# A nanobody interface with a Methanobacteriaceae response regulator

The binder covered a helical face and a neighbouring strand of its target, a two-component system response regulator from Methanobacteriaceae. This surface had a hydrophobic centre and a charged rim.

Target sequence: MVIEDEAIISLDLCFKLKDKGFTVYHSDDYHDALKIISEKKPDLIITDLKLKSGFVGIDLYNKFKKDGYKFIIISGTDHDKKLDDFIKSENLVFVSKPFVFEDLFEKINELLNK

Starting nanobody: QVQLQESGGGLVQAGGSLRLSCAASGSNFRFKAAGWYRQAPGKEREFVAGIESSGETMYADSVKGRFTISRDNDTVYLQMNSLKPEDTAVYYCAALIYFTDDLYHSALYWGQGTQVTVSS

Every structure and effect reported here came from computational prediction, not measurement. Residues are numbered sequentially along each chain, not by an antibody scheme.

Initially, binder A33, A94, L96, L108 and W110 covered a patch built around target A7, L11, C14 and F15. Binder K32 and R45 formed salt bridges with target D28 and D19, respectively, while binder Y37 hydrogen-bonded to target D12 and binder S106 to target H26. Each mutant was made from the running best, and all substitutions were in the binder.

## The rim around target I36 and I8

Relative to the starting design, K32L/Y104L/H105Y made the nanobody a poorer predicted binder. Binder K32 had paired with target D28, while binder Y104 had grazed target D32 and binder H105 had rested on target I36. The mutant could not be placed reliably. Losing the salt bridge was a plausible cost, although the substitutions were not separated.

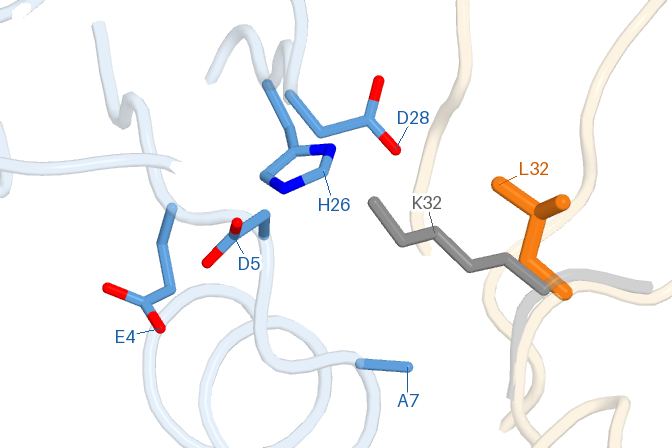
K32L laid onto the earlier pose near target A7, H26 and D28, with the old side chain gray, the new one orange and target residues blue. Here and below, any dashes link polar atoms that lie close in one sampled model; the discussion ignores those that don't recur across predictions.

In the E52D/H105Y mutant, the modelled hold on the target was weaker, and the starting design was retained. The binder adopted a different pose, in which position 52 moved from target A7 and I8 to L11 and F15. Position 105 left target I36 for I9, D12, L13, F99 and F101, hydrogen-bonding to D12 and the F99 backbone. These extensive new contacts did not add up to a better interface.

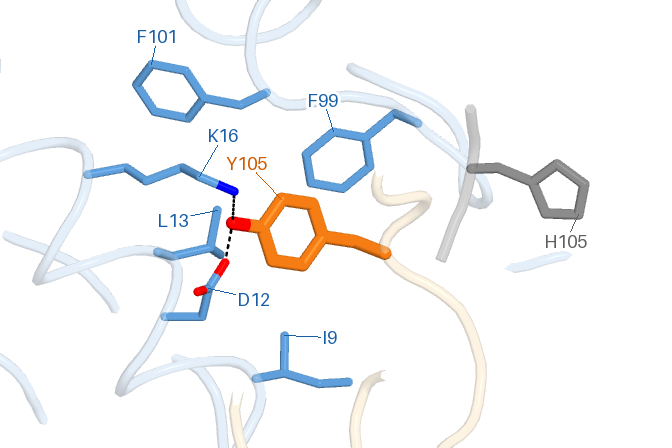
H105Y near target I9, D12, L13, F99 and F101, with the old binder laid onto the new pose.

With M58N/H105Y, the binder was predicted to grip better, and this mutant became the running best. Binder Y105 kept the contact with target I36 and also reached Y25 and K40, as suits a longer aromatic side chain. Binder L96 gained target C14, binder Y104 settled against target D32, and binder L108 formed a backbone hydrogen bond to target K18. Target I8 lost its packing against binder F47 and was only brushed by N58. Neither substitution could be credited alone.

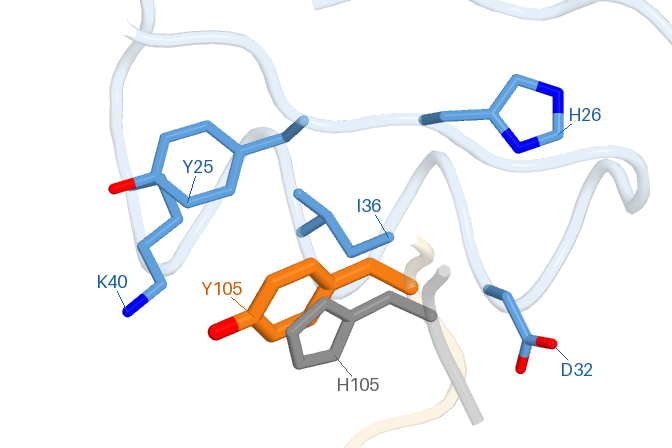
H105Y beside target Y25, I36 and K40.

## The hydrophobic centre and the adjoining strand

In silico, A94T/A95R/L96M looked like a large downgrade. Binder A94 had lain against target F15, binder A95 near target L11, and binder L96 among target S10, L11, C14 and H26. No dependable pose emerged, possibly because added bulk and charge disrupted this largely nonpolar region.

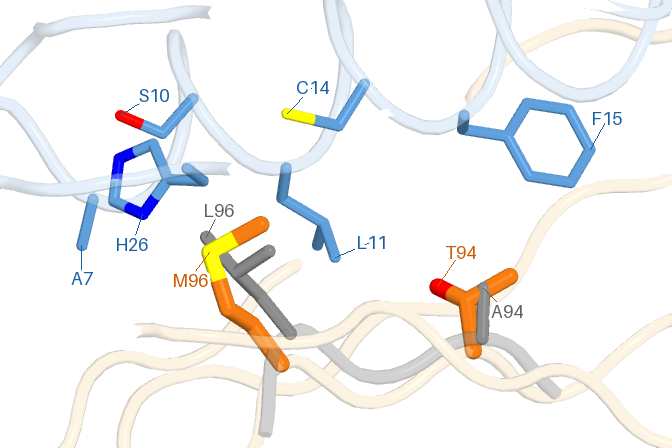
L96M and A94T near target L11, C14, F15 and H26.

Relative to the running best, L96W/Y105P made a far poorer predicted binder, with no trustworthy pose. Tryptophan may have overfilled the leucine's site beside target L11 and H26. Proline removed the ring that had met target Y25, I36 and K40, and may also have constrained the CDR3 backbone.

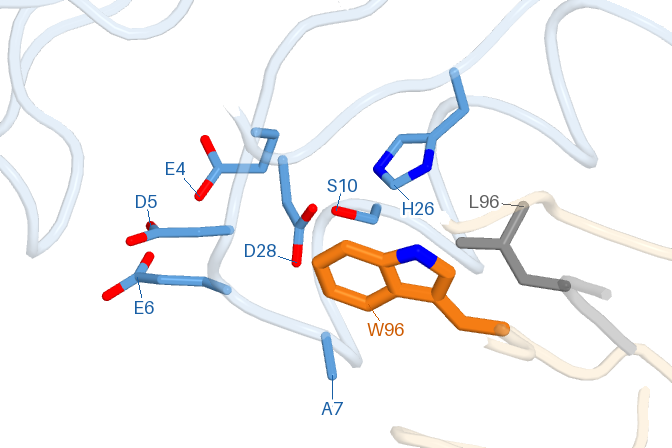
L96W near target A7, S10, H26 and D28.

In the S106F mutant, the computed hold was far weaker. Binder S106 had engaged target H26 through packing and hydrogen bonding, including a backbone-to-backbone bond, whereas the mutant's placement was uncertain. This single substitution suggested that a small polar residue suited the approach to the strand better than a bulky ring.

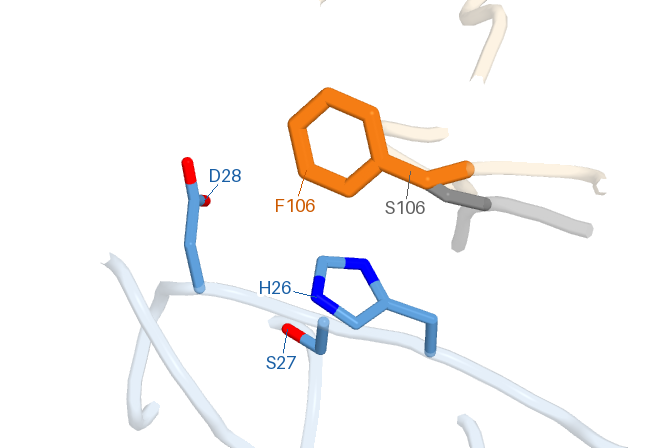
S106F beside target H26, S27 and D28.

With Y105F, the binder was predicted to grip worse. Phenylalanine retained target I36 but lost Y25 and K40. Because only the hydroxyl was removed, the tyrosine's polar tip probably helped it span this part of the rim.

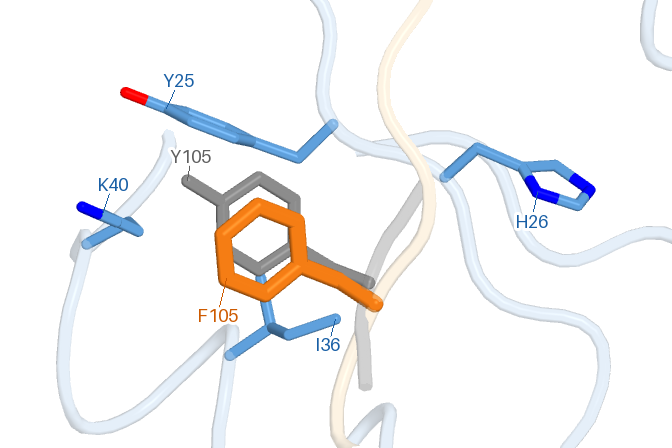
Y105F beside target Y25, I36 and K40.

When modelled, A94E/Y105R looked like a severe downgrade. Binder A94 had contacted target F15, and binder Y105 target Y25, I36 and K40, but their replacements could not be located with confidence. Burying a carboxylate against phenylalanine was one likely penalty.

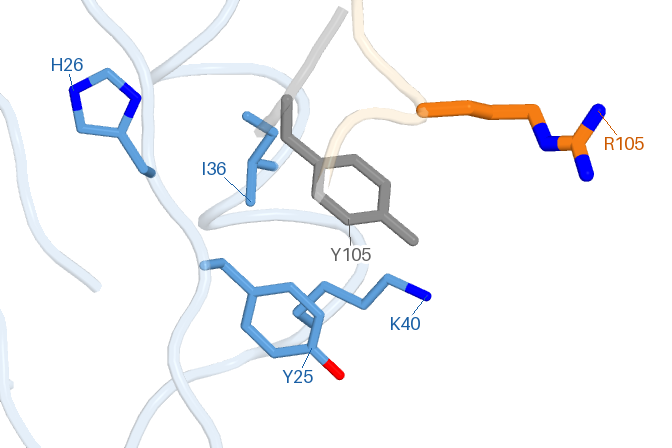
Y105R laid onto the earlier pose near target Y25, I36 and K40.

Relative to the running best, E52D/Y105K gave a roughly equivalent predicted binder and was not carried forward. The shorter D52 kept target I8 but lost A7, and binder K105 gave up the tyrosine's packing for a glancing contact with target E39. Binder L96 also lost target C14, and the backbone bond between binder S106 and target H26 disappeared. The contacts did not explain why these losses were tolerated.

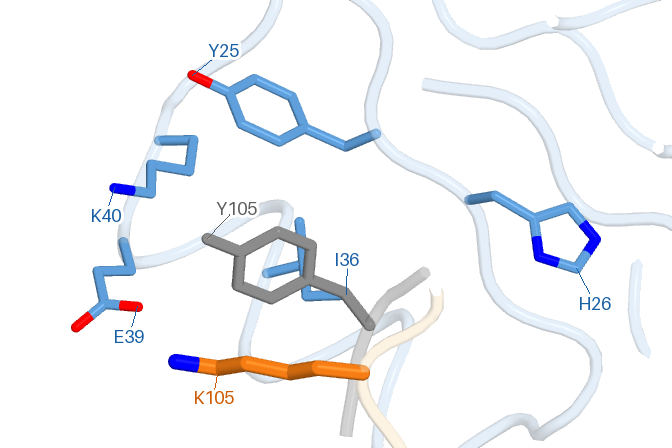
Y105K near target Y25, I36, E39 and K40.

## CDR1 and the flanks of CDR3

In the A34V/L96V/Y109F mutant, the predicted hold was far weaker, and the pose was unresolved. Binder A34 and Y109 had only skimmed target L11 and K18, respectively, whereas binder L96 had been central. A shorter, branched valine may have failed to bridge the target helix and H26, though its effect was not isolated.

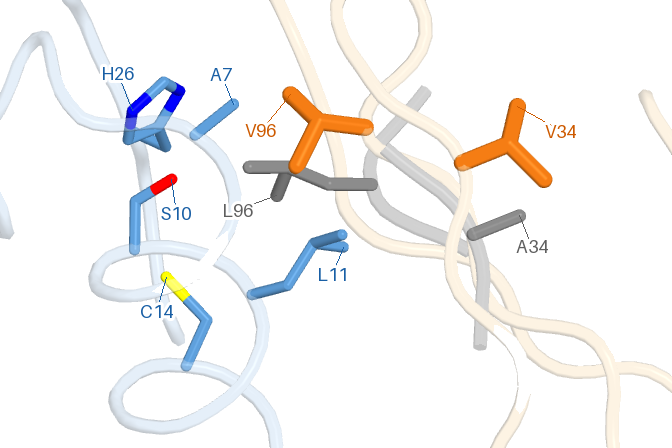
L96V and A34V near target S10, L11, C14 and H26.

With K32Y/D102F/Y105L, the modelled grip was far worse, and no reliable complex emerged. Binder D102 had lacked a steady partner. The other substitutions removed the charge facing target D28 and the ring lying on target Y25, I36 and K40, either of which could have contributed.

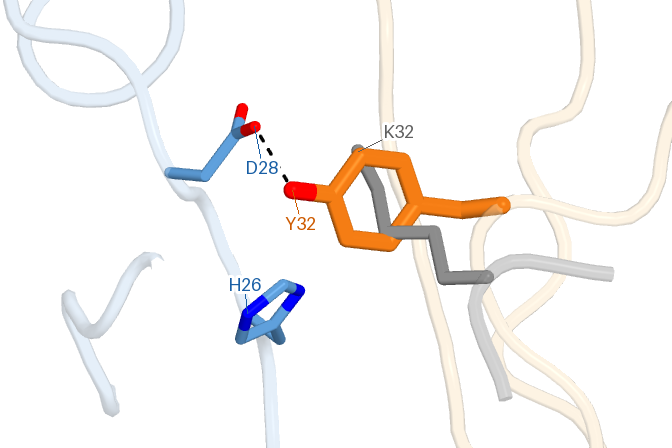
K32Y beside target H26 and D28.

In silico, L103I made little difference and was not kept. Leucine had lightly touched target K35, I36, E39 and K40, while its isomer merely grazed target D32, consistent with a peripheral position. Elsewhere, binder F47 regained target I8, and binder K32 lost its packing against target H26.

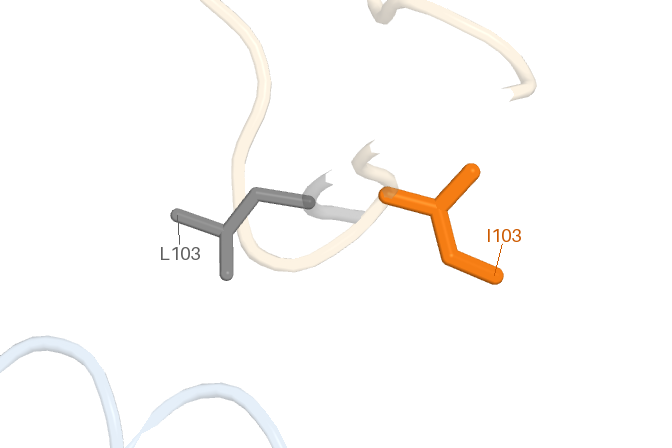
L103I with the old binder laid onto the new pose and no target residue close enough to draw.

Relative to the running best, G35M/Y104L/A107Y made a much poorer predicted binder that could not be positioned reliably. Binder G35 and A107 had made marginal contact with target L11 and V24, respectively, and binder Y104 had leaned on target D32. Large side chains at the two formerly small positions may have caused crowding.

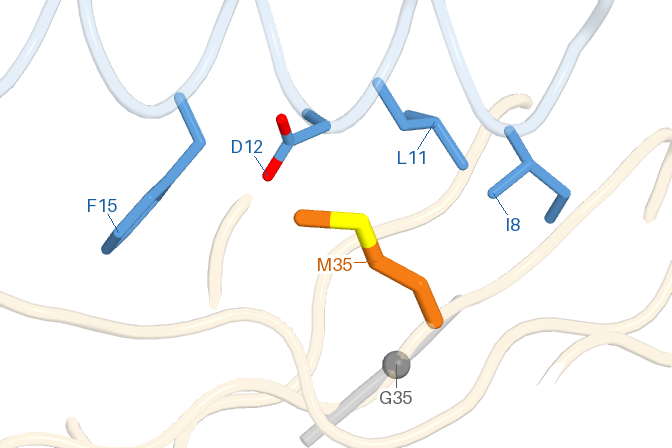
G35M near target I8, L11, D12 and F15.

## Around target Y25, H26 and D28

In the A107E mutant, the predicted hold was far stronger, making it the running best. Where alanine had just brushed target V24, the longer glutamate lay against target Y25. Binder Y104 gained target K35, while binder S106 lost a hydrogen bond to target H26 but kept the backbone pairing. Better coverage of the strand may have helped; no new salt bridge accounted for the gain.

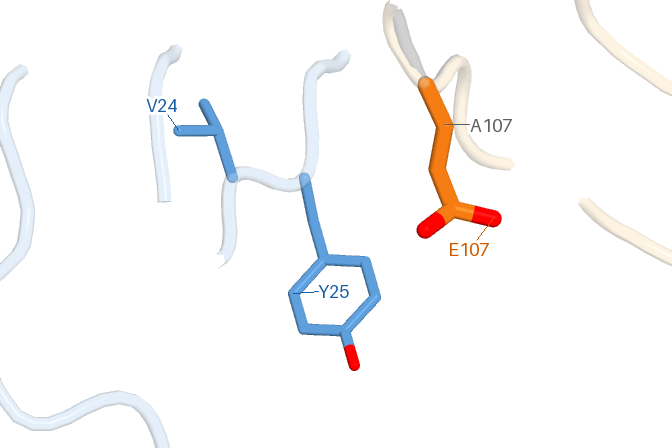
A107E beside target V24 and Y25.

With K32L, the binder was expected to grip far worse. Lysine had packed against target H26 and formed a salt bridge with D28, whereas leucine scarcely reached target A7 and H26. Binder S106 recovered its hydrogen bond to target H26, but this did not compensate. Made alone, the substitution pointed to the importance of the charge pair.

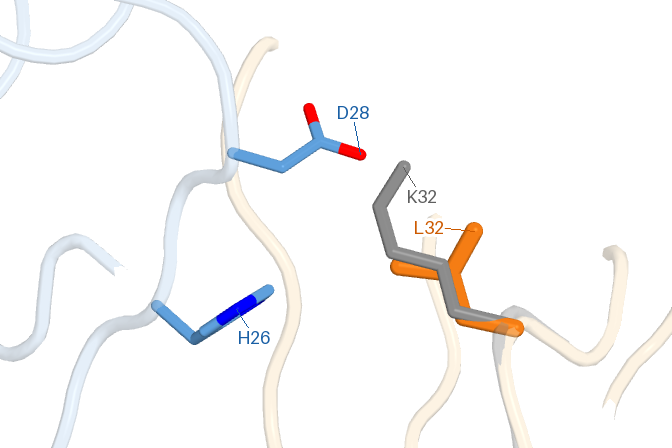
K32L beside target H26 and D28.

When modelled, L96K looked like a major downgrade. Leucine's packing against target S10, L11, C14 and H26 gave way to an uncertain pose. A charged amine was probably costly to bury there. Together with the mutants carrying methionine, tryptophan or valine, this suggested a site sensitive to both shape and polarity.

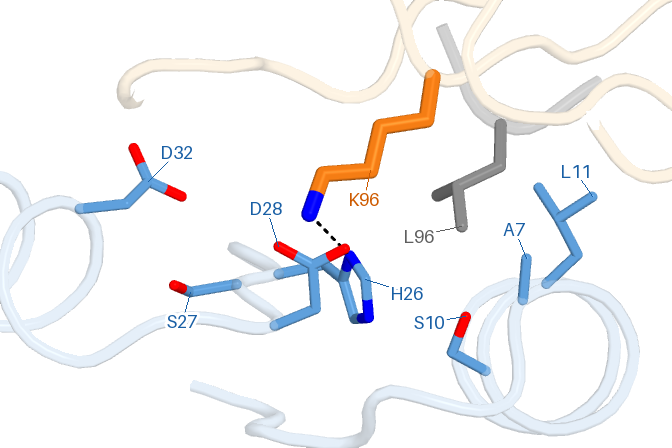
L96K near target S10, L11, H26 and D28.

Relative to the running best, S106Y made a far poorer predicted binder. Serine had sat against target H26 with their backbones hydrogen-bonded, and the tyrosine mutant had no convincing pose. As with phenylalanine, a large ring appeared ill-suited here, even one bearing a hydroxyl.

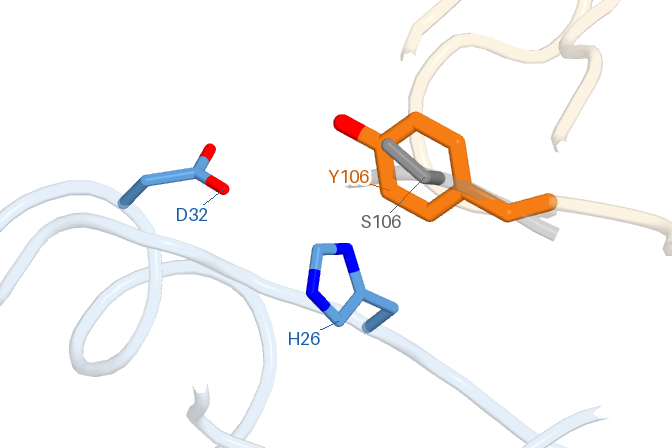
S106Y near target H26 and D32.

## CDR3 between target H26 and I36

In the F31I/L103R/Y104L mutant, the computed hold was stronger, and it became the running best. Binder position 31 had no steady contact before or after, and R103 gained only a light touch on target I36. Binder L104 covered target D32, K35 and I36 as tyrosine had, while binder K32 lost its packing against target H26. These contacts neither explained the improvement nor singled out a substitution.

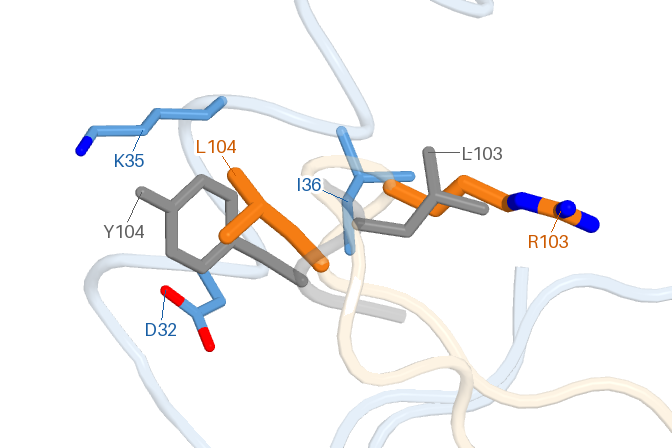
Y104L and L103R near target D32, K35 and I36.

With S106Y on this new background, the predicted grip was again far worse. Tyrosine kept serine's packing and backbone bond with target H26, and added packing and a hydrogen bond to target D28. However, binder A33 lost target L11, and binder K32 gained target A7. The ring may have been accommodated at the expense of the fit nearby.

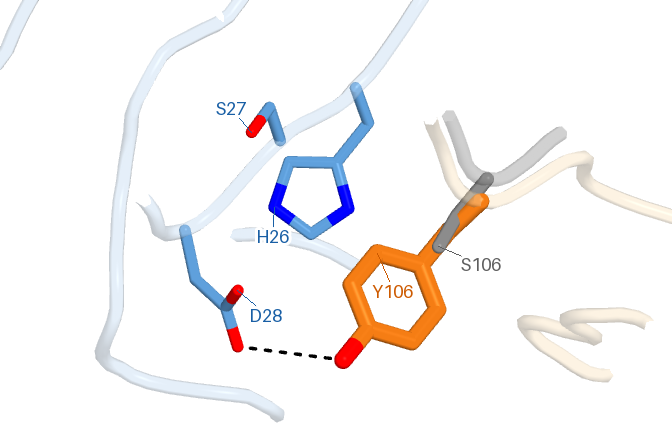
S106Y beside target H26, S27 and D28.

## The interface as a whole

The best design overall carried F31I/M58N/L103R/Y104L/H105Y/A107E. It was predicted to bind far better than the starting nanobody, with a confidently modelled interface.

Final sequence: QVQLQESGGGLVQAGGSLRLSCAASGSNFRIKAAGWYRQAPGKEREFVAGIESSGETNYADSVKGRFTISRDNDTVYLQMNSLKPEDTAVYYCAALIYFTDDRLYSELYWGQGTQVTVSS

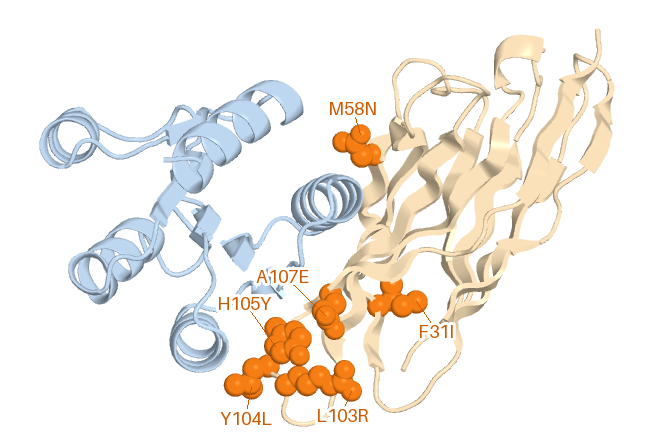
The final complex, with the target pale blue, the binder pale orange and side chains that differ from the start as orange spheres.

The predictions favored a hydrophobic centre, with binder L96 against target S10, L11, C14 and H26, binder A33 on target A7 and L11, and binder A94, L108 and W110 around target F15. Beside it, they favored a positive K32 facing target D28 and a small S106 paired with the backbone of target H26. Binder Y37 and R45 maintained polar links to target D12 and D19 but were never varied.

At the rim, the predictions favored tyrosine over phenylalanine at binder position 105, accepted leucine at 104, and strongly preferred glutamate to alanine at 107, although its packing against target Y25 was not among the final design's main contacts. They disfavored replacing binder K32 with an uncharged residue, placing an aromatic ring at 106 or putting a positive charge at 96, and every mutant that altered A94 or L96 was predicted to bind far worse.